Mutations in a nanobody against a Jannaschia ASCH domain protein

The target is an ASCH domain protein from Jannaschia, possibly one domain of a longer chain. The site combines an N-terminal helix, several loops, and parts of other helices and strands.

Target sequence: MTSLQEIVDANPEAETFRFGDDAARCDAILALVRSGRKTATCEAARHYGPRGDAWPEVGRRDVALDWDGTPALMVETVAVETRRWSEMDEAFVAAQGEFRDLAHWQKVYRPYFAATGGWSDDMKIMCETFRMVEDYAGKAP

Starting nanobody: DVQLQASGGGSVQAGGSLRLSCVASQNILGFFEVGWYRQVPGSQRERVALIVFGNTLYAGSVEGRFTISRDNAKNSIYLQMNNLKPEDSAVYYCRAVSKFSYWGQGTQVTVSS

Modelled complex:
Amino acid sequence: MTSLQEIVDANPEAETFRFGDDAARCDAILALVRSGRKTATCEAARHYGPRGDAWPEVGRRDVALDWDGTPALMVETVAVETRRWSEMDEAFVAAQGEFRDLAHWQKVYRPYFAATGGWSDDMKIMCETFRMVEDYAGKAP
Amino acid sequence: DVQLQASGGGSVQAGGSLRLSCVASQNILGFFEVGWYRQVPGSQRERVALIVFGNTLYAGSVEGRFTISRDNAKNSIYLQMNNLKPEDSAVYYCRAVSKFSYWGQGTQVTVSS
């Protein structure tokens, strides 16, 4: 099992993060990534900047942790764009792998954005496409 | 919105010690990762020390000399720096991670030979 220390030593620019907001959701999202169903994620653009998260860059690799802090996946950013709430579409929502359709995505994300800094129909959203480049759990015997 | 305020930097002779502090504007129990980074002008910010779910990680250049700690009751993250060397001179930034990342404003450490 590859330790986090070994991974960060080999990847000095990589950042760590977790999917979801609890253990069960984290596990479910990791499974979607592992199966190839999830290749996209989004977040309100306001959280990125010099005092916050780094804006994703094509080619950057980062480490997804499981809920308990164990390395789960390495992901690589493939594409990044900014969309307004009103510009979200079915294709991107489908790539997120977590939602039935755009209406379902809106029902989940509107209260989430409202609770995490505010919602508006012209808010800017970071939209990232990524691929899994390493599966740390799937490599263990 | 979480604000991190770093302090404790200063000038010190080689071999000396400093203790950096980083105070959060709200409790830090929800942060699964806290850490210290450093940067010299013209270089990338480098990872110095992390706590990830109770596991400590150190850059090889500081292992054995630096100790990271967190005090959840005081909403604080610390870096004890012993046996300082001129190459440790940098601006030091604290970071805390929950759903989002938060960075402190930095505190200068200058080590003279």
């Amino acid at each position: 099992m590859t330790s986090l220390q070994e991974i960060v030593d080999a990847n000095p620019e990589a950042e760590t993060f977790r999917f979801g907001d609890d253990a069960a959701r984290c596990d479910a999202i990791l499974a979607l990534v592992r199966s190839g169903r999830k290749t996209a994620t989004c977040e309100a653009a306001r959280h990125y900047g010099p005092r916050g998260d780094a804006w994703p860059e094509v080619g950057r690799r980062d480490v997804a942790l499981d809920w308990d802090g164990t390395p789960a996946l390495m992901v690589e950013t493939v594409a990044v764009e900014t969309r307004r709430w009103s510009e979200m579409d079915e294709a991107f929502v489908a790539a997120q792998g977590e939602f039935r359709d755009l209406a379902h995505w809106q029902k989940v994300y509107r209260p989430y954005f409202a609770a995490t800094g505010g919602w508006s129909d012209d808010m800017k959203i970071m939209c990232e496409t990524f691929r899994m480049v390493e599966d740390y759990a799937g490599k263990a015997p | 919105d979480v604000q991190l305020q770093a302090s404790g930097g200063g000038s010190v002779q080689a071999g000396g010690s400093l203790r950096l502090s980083c105070v959060a504007s709200q409790n830090i129990l929800g942060f699964f990762e806290v850490g210290w980074y450093r940067q010299v002008p013209g270089s990338q910010r480098e990872r110095v020390a992390l706590i990830v779910f109770g596991n400590t990680l150190y850059a090889g250049s500081v292992e054995g000399r630096f100790t990271i700690s967190r005090d959840n009751a005081k909403n604080s993250i610390y870096l004890q720096m012993n046996n300082l060397k001129p190459e440790d001179s940098a601006v030091y930034y604290c970071r805390a991670v929950s759903k989002f990342s938060y960075w402190g404003q930095g505190t200068q450490v200058t080590v003279s030979s």

All structures and outcomes below are computational predictions, plausible but not measured in any experiment. Numbering is sequential along each chain. Each variant was made from, and compared with, the parent sequence, meaning the best nanobody up to that point.

1. Leu57Ala + Phe100Leu ranked higher and became the parent sequence. In CDR2, Ala57 kept leucine's contacts with target Leu4 and Gln5 and added Val8. In CDR3, Leu100 stayed against target His47 but exchanged Glu43 for Thr116. The pose shifted, and framework Arg45 and Arg47 gained hydrogen bonds to the target backbone. Smaller side chains may have let the nanobody settle differently, but neither mutation was isolated.

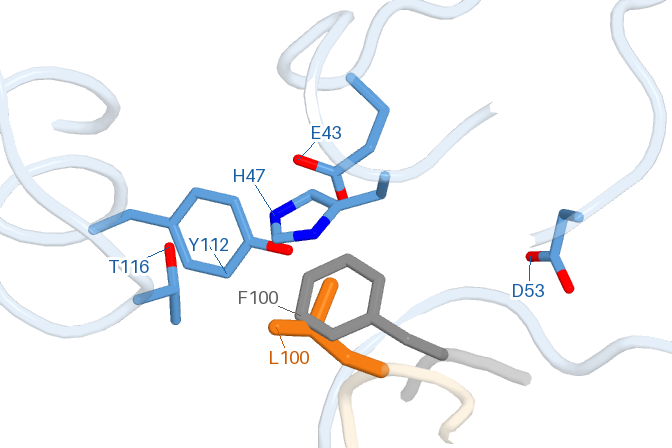
Phe100Leu near target Glu43, His47 and Thr116, with the old side chain gray, the new one orange and target residues blue. Each close-up shows one of several predicted models, with close polar atoms joined by dashes; some don't hold up in repeat predictions, and the text doesn't count them.

2. Ala57Glu + Leu100Met ranked far lower, and no reliable pose emerged. Ala57 had rested against target Leu4, Gln5 and Val8, a largely nonpolar patch that probably suited a carboxylate poorly. Methionine could also have disturbed the fit at target His47 and Thr116.

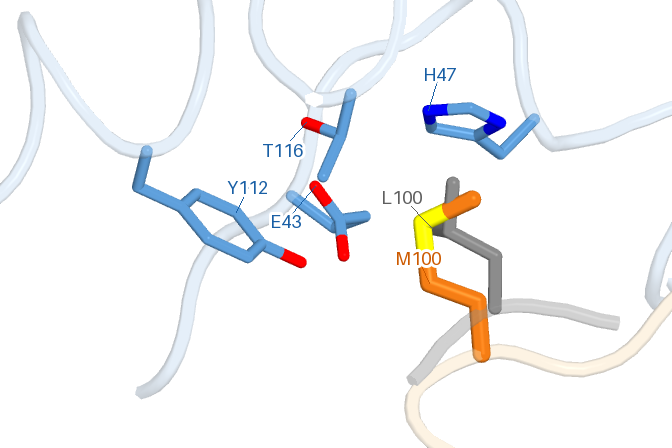
Leu100Met near target Glu43, His47 and Thr116.

3. With Phe32Leu + Leu100Phe, predicted affinity decreased. In CDR1, Leu32 kept the contact with target Arg18 and added Trp67, while the restored Phe100 regained target Glu43. However, the hydrogen bonds from nanobody Arg45 and Arg47 to the backbone of target Gly52 and Asn11 disappeared, perhaps outweighing the extra packing.

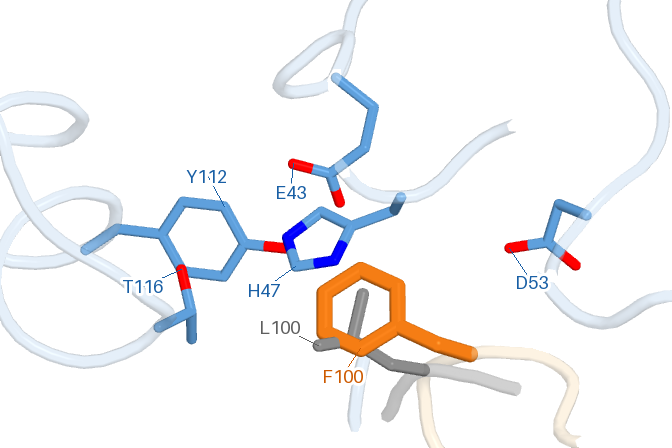
Leu100Phe near target Glu43, His47 and Thr116.

4. Thr56Asp + Ser101Glu was predicted to bind far more weakly and could not be placed with confidence. Thr56 had only grazed target Leu4 and Gln5, whereas Ser101 had hydrogen-bonded to target Asp53. Glutamate beside that aspartate would be repelled, a plausible cause, though Asp56 may have contributed.

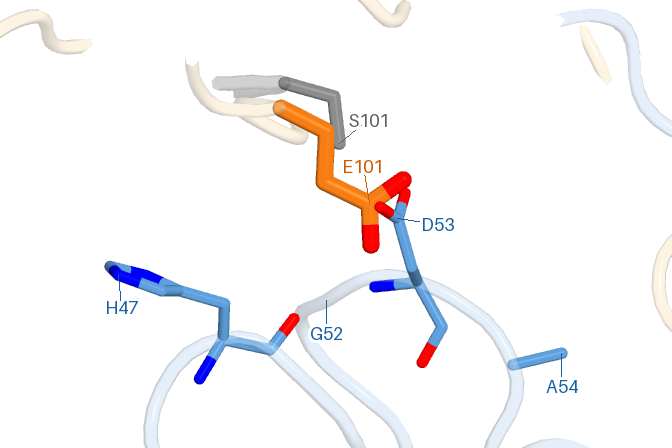
Ser101Glu laid onto the earlier design's pose, near target His47, Gly52 and Asp53.

5. Phe32Tyr increased predicted affinity and was carried forward. Tyrosine kept the packing against target Arg18 and added a hydrogen bond to its backbone, while nanobody Phe53 gained contact with target Trp67. The hydroxyl apparently supplied a polar anchor without sacrificing the ring.

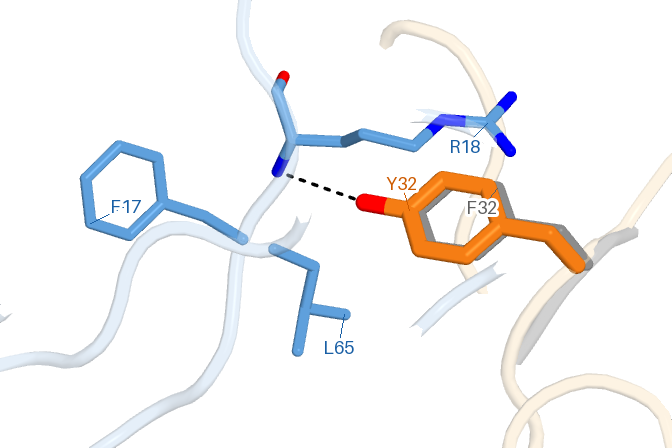
Phe32Tyr near target Phe17, Arg18 and Leu65.

6. Asn55Lys left the ranking about level and was not kept. Asn55 in CDR2 had brushed target Leu4. The longer lysine also reached target Asp68, Gly69 and Thr70, but only lightly, and formed no salt bridge.

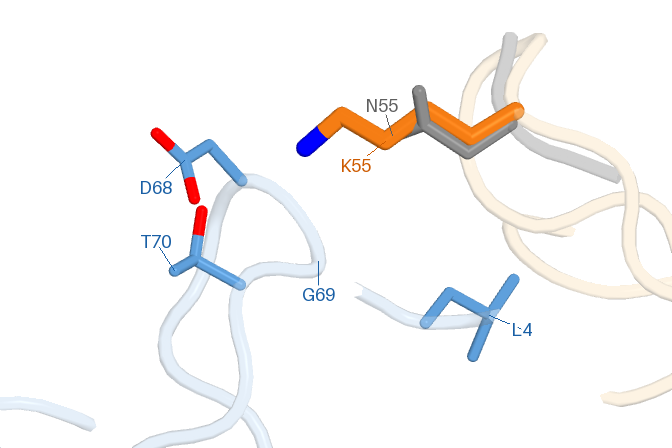
Asn55Lys near target Leu4, Asp68, Gly69 and Thr70.

7. For Glu33Asn + Ala57Asn, predicted affinity decreased sharply, and the model found no dependable pose. Glu33 had hydrogen-bonded to target Thr16, which the shorter asparagine may have been unable to reach. Asn57 also put a polar group where alanine had met target Leu4 and Val8. Either could have been responsible.

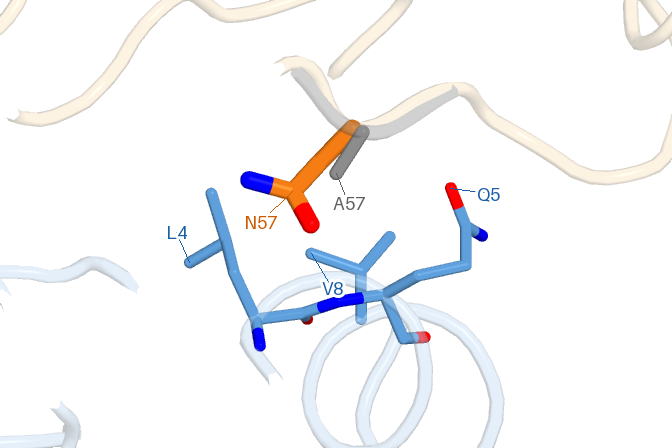
Ala57Asn laid onto the earlier design's pose, near target Leu4, Gln5 and Val8.

8. Val97Thr was predicted to bind more tightly and joined the parent sequence. Val97 in CDR3 had made no consistent contact, and threonine only skimmed target Arg18, so the effect was probably indirect. The backbone of nanobody Phe31 bonded to that arginine as Tyr32 let go of it. Nanobody Asn55 came to rest against target Leu4 and hydrogen-bonded to the backbone of Asp68.

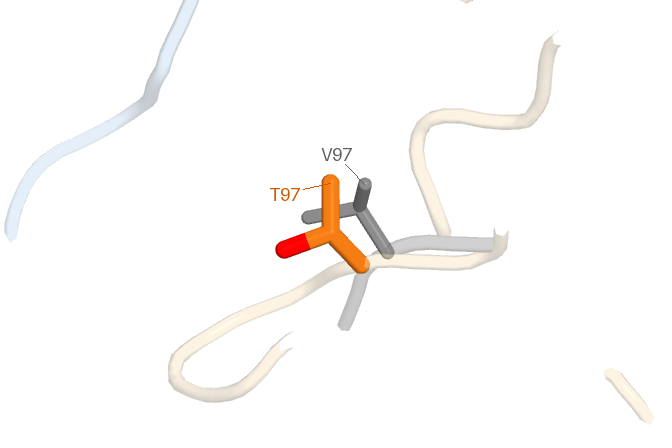
Val97Thr, with no target residue close enough to be drawn.

9. Leu50Phe + Leu100Ser ranked lower. Phe50 in CDR2 extended leucine's contact with target Leu4 to Val8 and Thr16. Ser100, however, only brushed target Glu43, His47 and Thr116, where leucine had been well seated, and framework Arg45 and Arg47 changed partners. The lost nonpolar bulk at position 100 was a likely cost, although Phe50 was never tested alone.

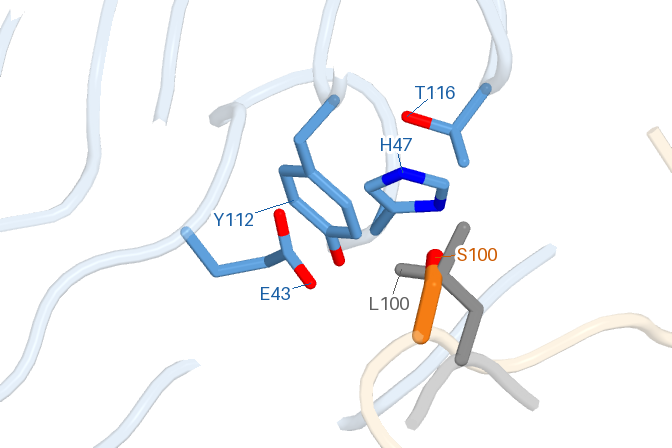
Leu100Ser near target Glu43, His47, Tyr112 and Thr116.

10. Lys99Arg made no appreciable difference to predicted affinity, so lysine stayed. Both side chains lay against target Tyr112, suggesting that either long, basic residue could serve at this CDR3 position.

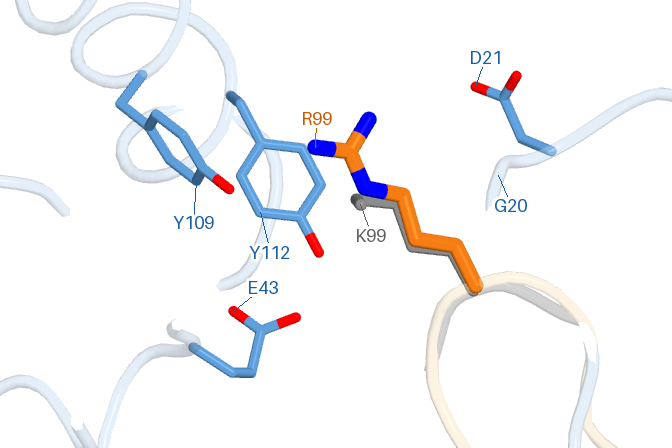
Lys99Arg near target Glu43, Tyr109 and Tyr112.

11. Leu50Ala + Asn55Glu ranked much lower. Ala50 lost leucine's contact with target Leu4. Glu55 kept only a glancing touch there and lost asparagine's hydrogen bond to the backbone of target Asp68. Together, the mutations probably loosened CDR2 from both the helix and the neighbouring loop.

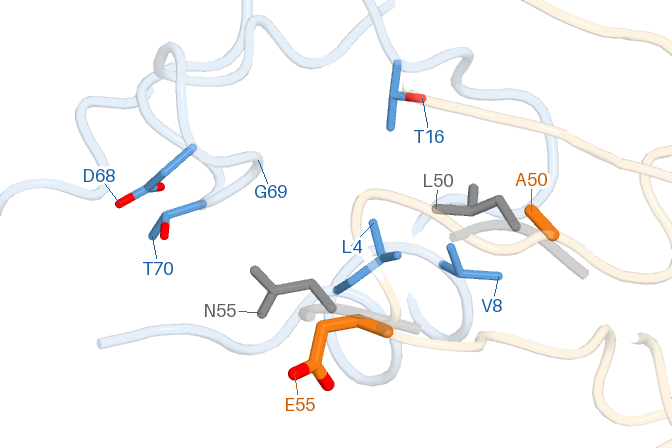
Leu50Ala + Asn55Glu near target Leu4, Val8, Thr16 and Asp68.

12. Asn55Glu + Thr56Ala was predicted to bind more weakly. Ala56, like threonine, made only slight contact with target Leu4 and Gln5, while Glu55 again gave up asparagine's packing and hydrogen bond. Glutamate was the likelier cause, since it cannot donate that bond and carried negative charge toward target Asp68. The milder decline suggested that removing Leu50 had added to the loss in variant 11.

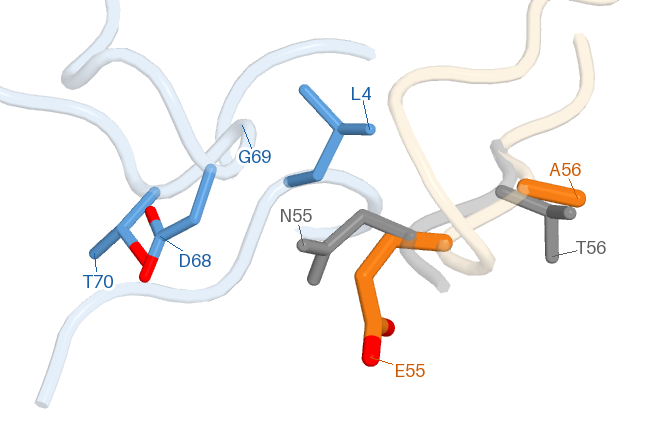
Asn55Glu + Thr56Ala near target Leu4, Asp68 and Gly69.

13. Glu33Gln + Thr56Pro ranked higher, and both mutations were retained. Gln33 kept the hydrogen bond to target Thr16, added one to its backbone and packed against it. Glutamine has glutamate's reach but can donate as well as accept, which may explain this. Pro56 just grazed target Gln5, though it may have stiffened CDR2. Nanobody Tyr32 regained target Arg18 as Phe31 released it, and framework Tyr37 settled against target Glu15. The mutations' separate contributions remained unknown.

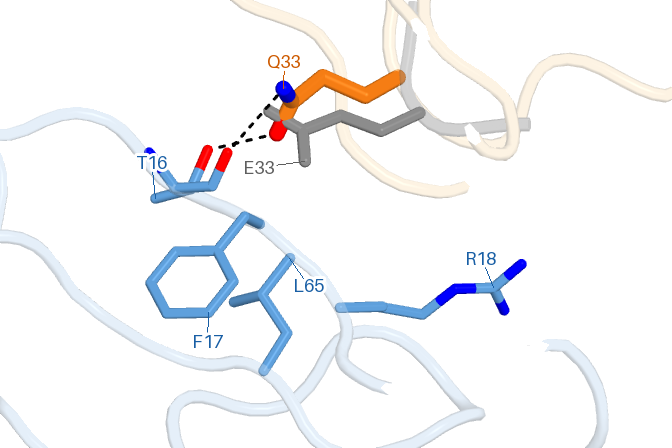
Glu33Gln near target Thr16, Phe17 and Arg18.

14. Predicted affinity decreased with Val34Ile + Phe53Gly. Neither valine nor isoleucine at CDR1 position 34 touched the target consistently. Phe53 in CDR2 had covered target Asp68 and Gly69, whereas glycine scarcely reached Asp68, and nanobody Tyr32 lost target Arg18. The missing side chain or added flexibility may have hurt, as might an internal effect of Ile34.

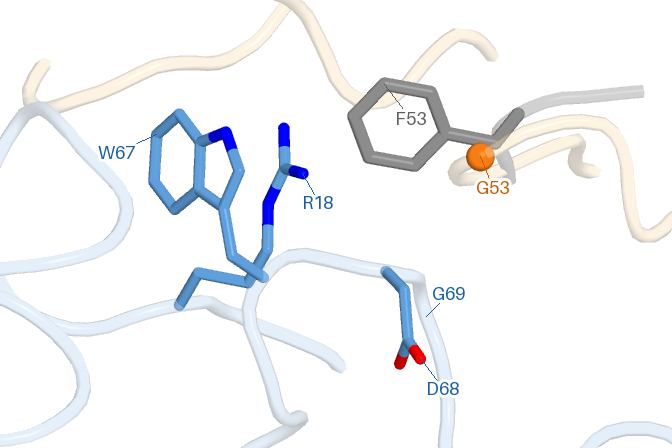
Phe53Gly near target Trp67, Asp68 and Gly69.

15. Phe53Asn ranked about the same, and the parent sequence stood. Asparagine gave up target Gly69 but stayed against Asp68 and hydrogen-bonded to the backbone of Trp67 and Asp68. These polar contacts apparently compensated for the ring.

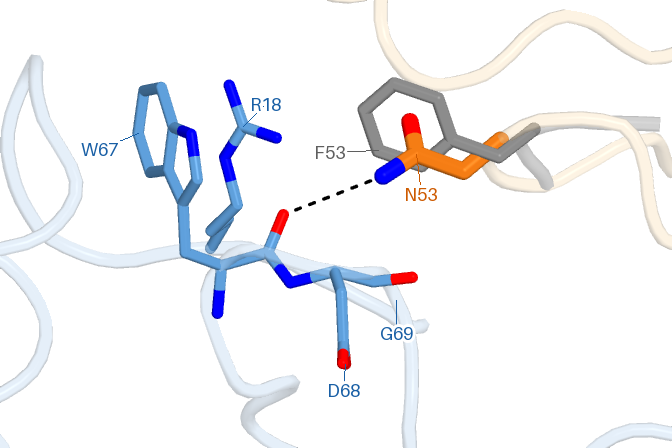
Phe53Asn near target Trp67, Asp68 and Gly69.

16. Val52Thr decreased predicted affinity. Val52 in CDR2 had nestled among target Leu4, Leu65 and Gly69, but threonine kept only Gly69. Nanobody Tyr37 and Arg47 also lost contacts with target Glu15. Because the two side chains are similar in shape, the likely problem was a hydroxyl between leucines.

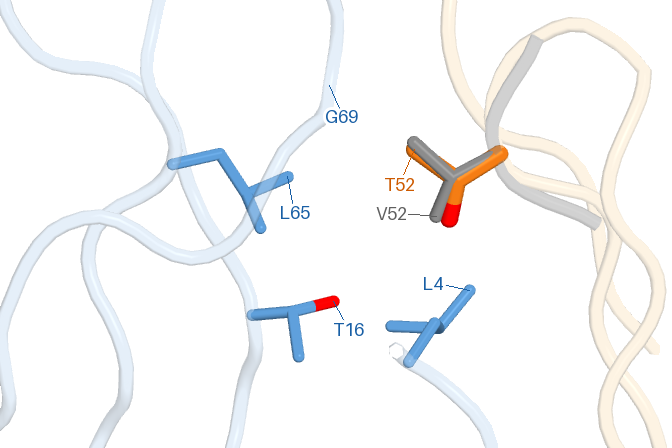
Val52Thr near target Leu4, Leu65 and Gly69.

17. Phe53Ser left predicted affinity essentially unchanged and was not adopted. Serine replaced the ring's packing with a hydrogen bond to the backbone of target Asp68, while some contacts with target Leu4 and Glu15 lapsed. As with asparagine, bonding to this loop seemed an adequate substitute for covering it.

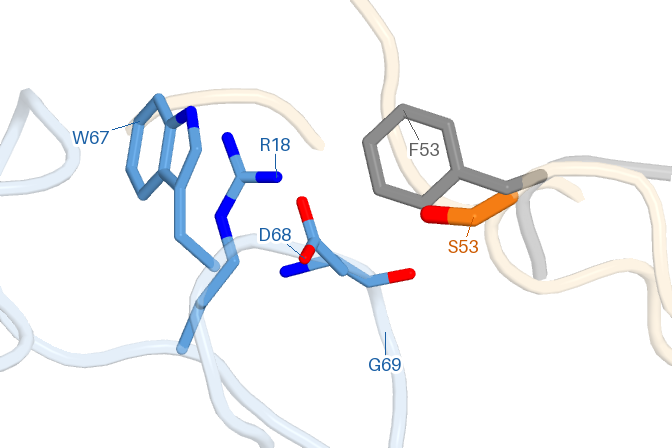
Phe53Ser near target Trp67, Asp68 and Gly69.

The best design was variant 13, carrying Phe32Tyr + Glu33Gln + Thr56Pro + Leu57Ala + Val97Thr + Phe100Leu. It ranked far higher than the starting nanobody, and its interface was modelled with confidence.

Final nanobody: DVQLQASGGGSVQAGGSLRLSCVASQNILGFYQVGWYRQVPGSQRERVALIVFGNPAYAGSVEGRFTISRDNAKNSIYLQMNNLKPEDSAVYYCRATSKLSYWGQGTQVTVSS

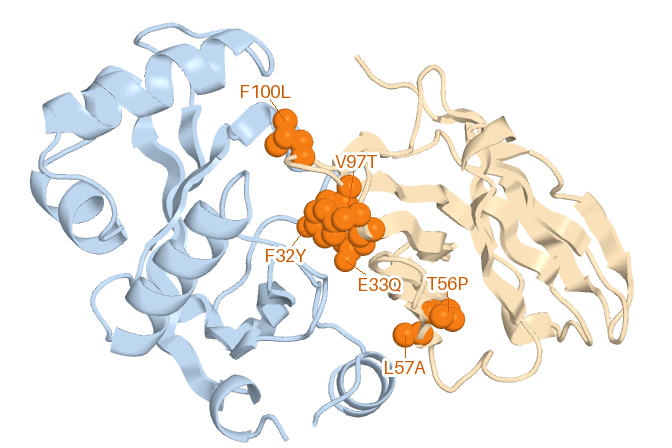
The final complex, with the target pale blue, the nanobody pale orange and side chains that differ from the start as orange spheres.

Against this target, the predictions favored nonpolar CDR2 side chains facing the N-terminal helix: Leu50 and Val52 at target Leu4, and a small Ala57 at target Leu4, Gln5 and Val8. Along the target's Thr16 to Arg18 stretch, they favored residues that both packed and hydrogen-bonded to the backbone, namely Gln33 and Tyr32. In CDR3, they favored Leu100 against target His47 and Thr116, and Thr97 for apparently indirect reasons. Position 53 accepted phenylalanine, asparagine or serine, and position 99 either lysine or arginine. Nanobody Tyr37, Arg47 and Arg95 engaged target Glu15, while Arg45, Arg95 and Trp103 held target Gly52 and Asp53, though none was varied.

The predictions argued against threonine at nanobody position 52. Less certainly, because these mutations came in pairs, they disfavored polar residues at 57, asparagine at 33, and cutting 50, 53 or 100 down to alanine, glycine or serine, respectively. Every variant that added an acidic side chain ranked lower, so negative charge appeared best avoided, especially near target Asp53 and Asp68.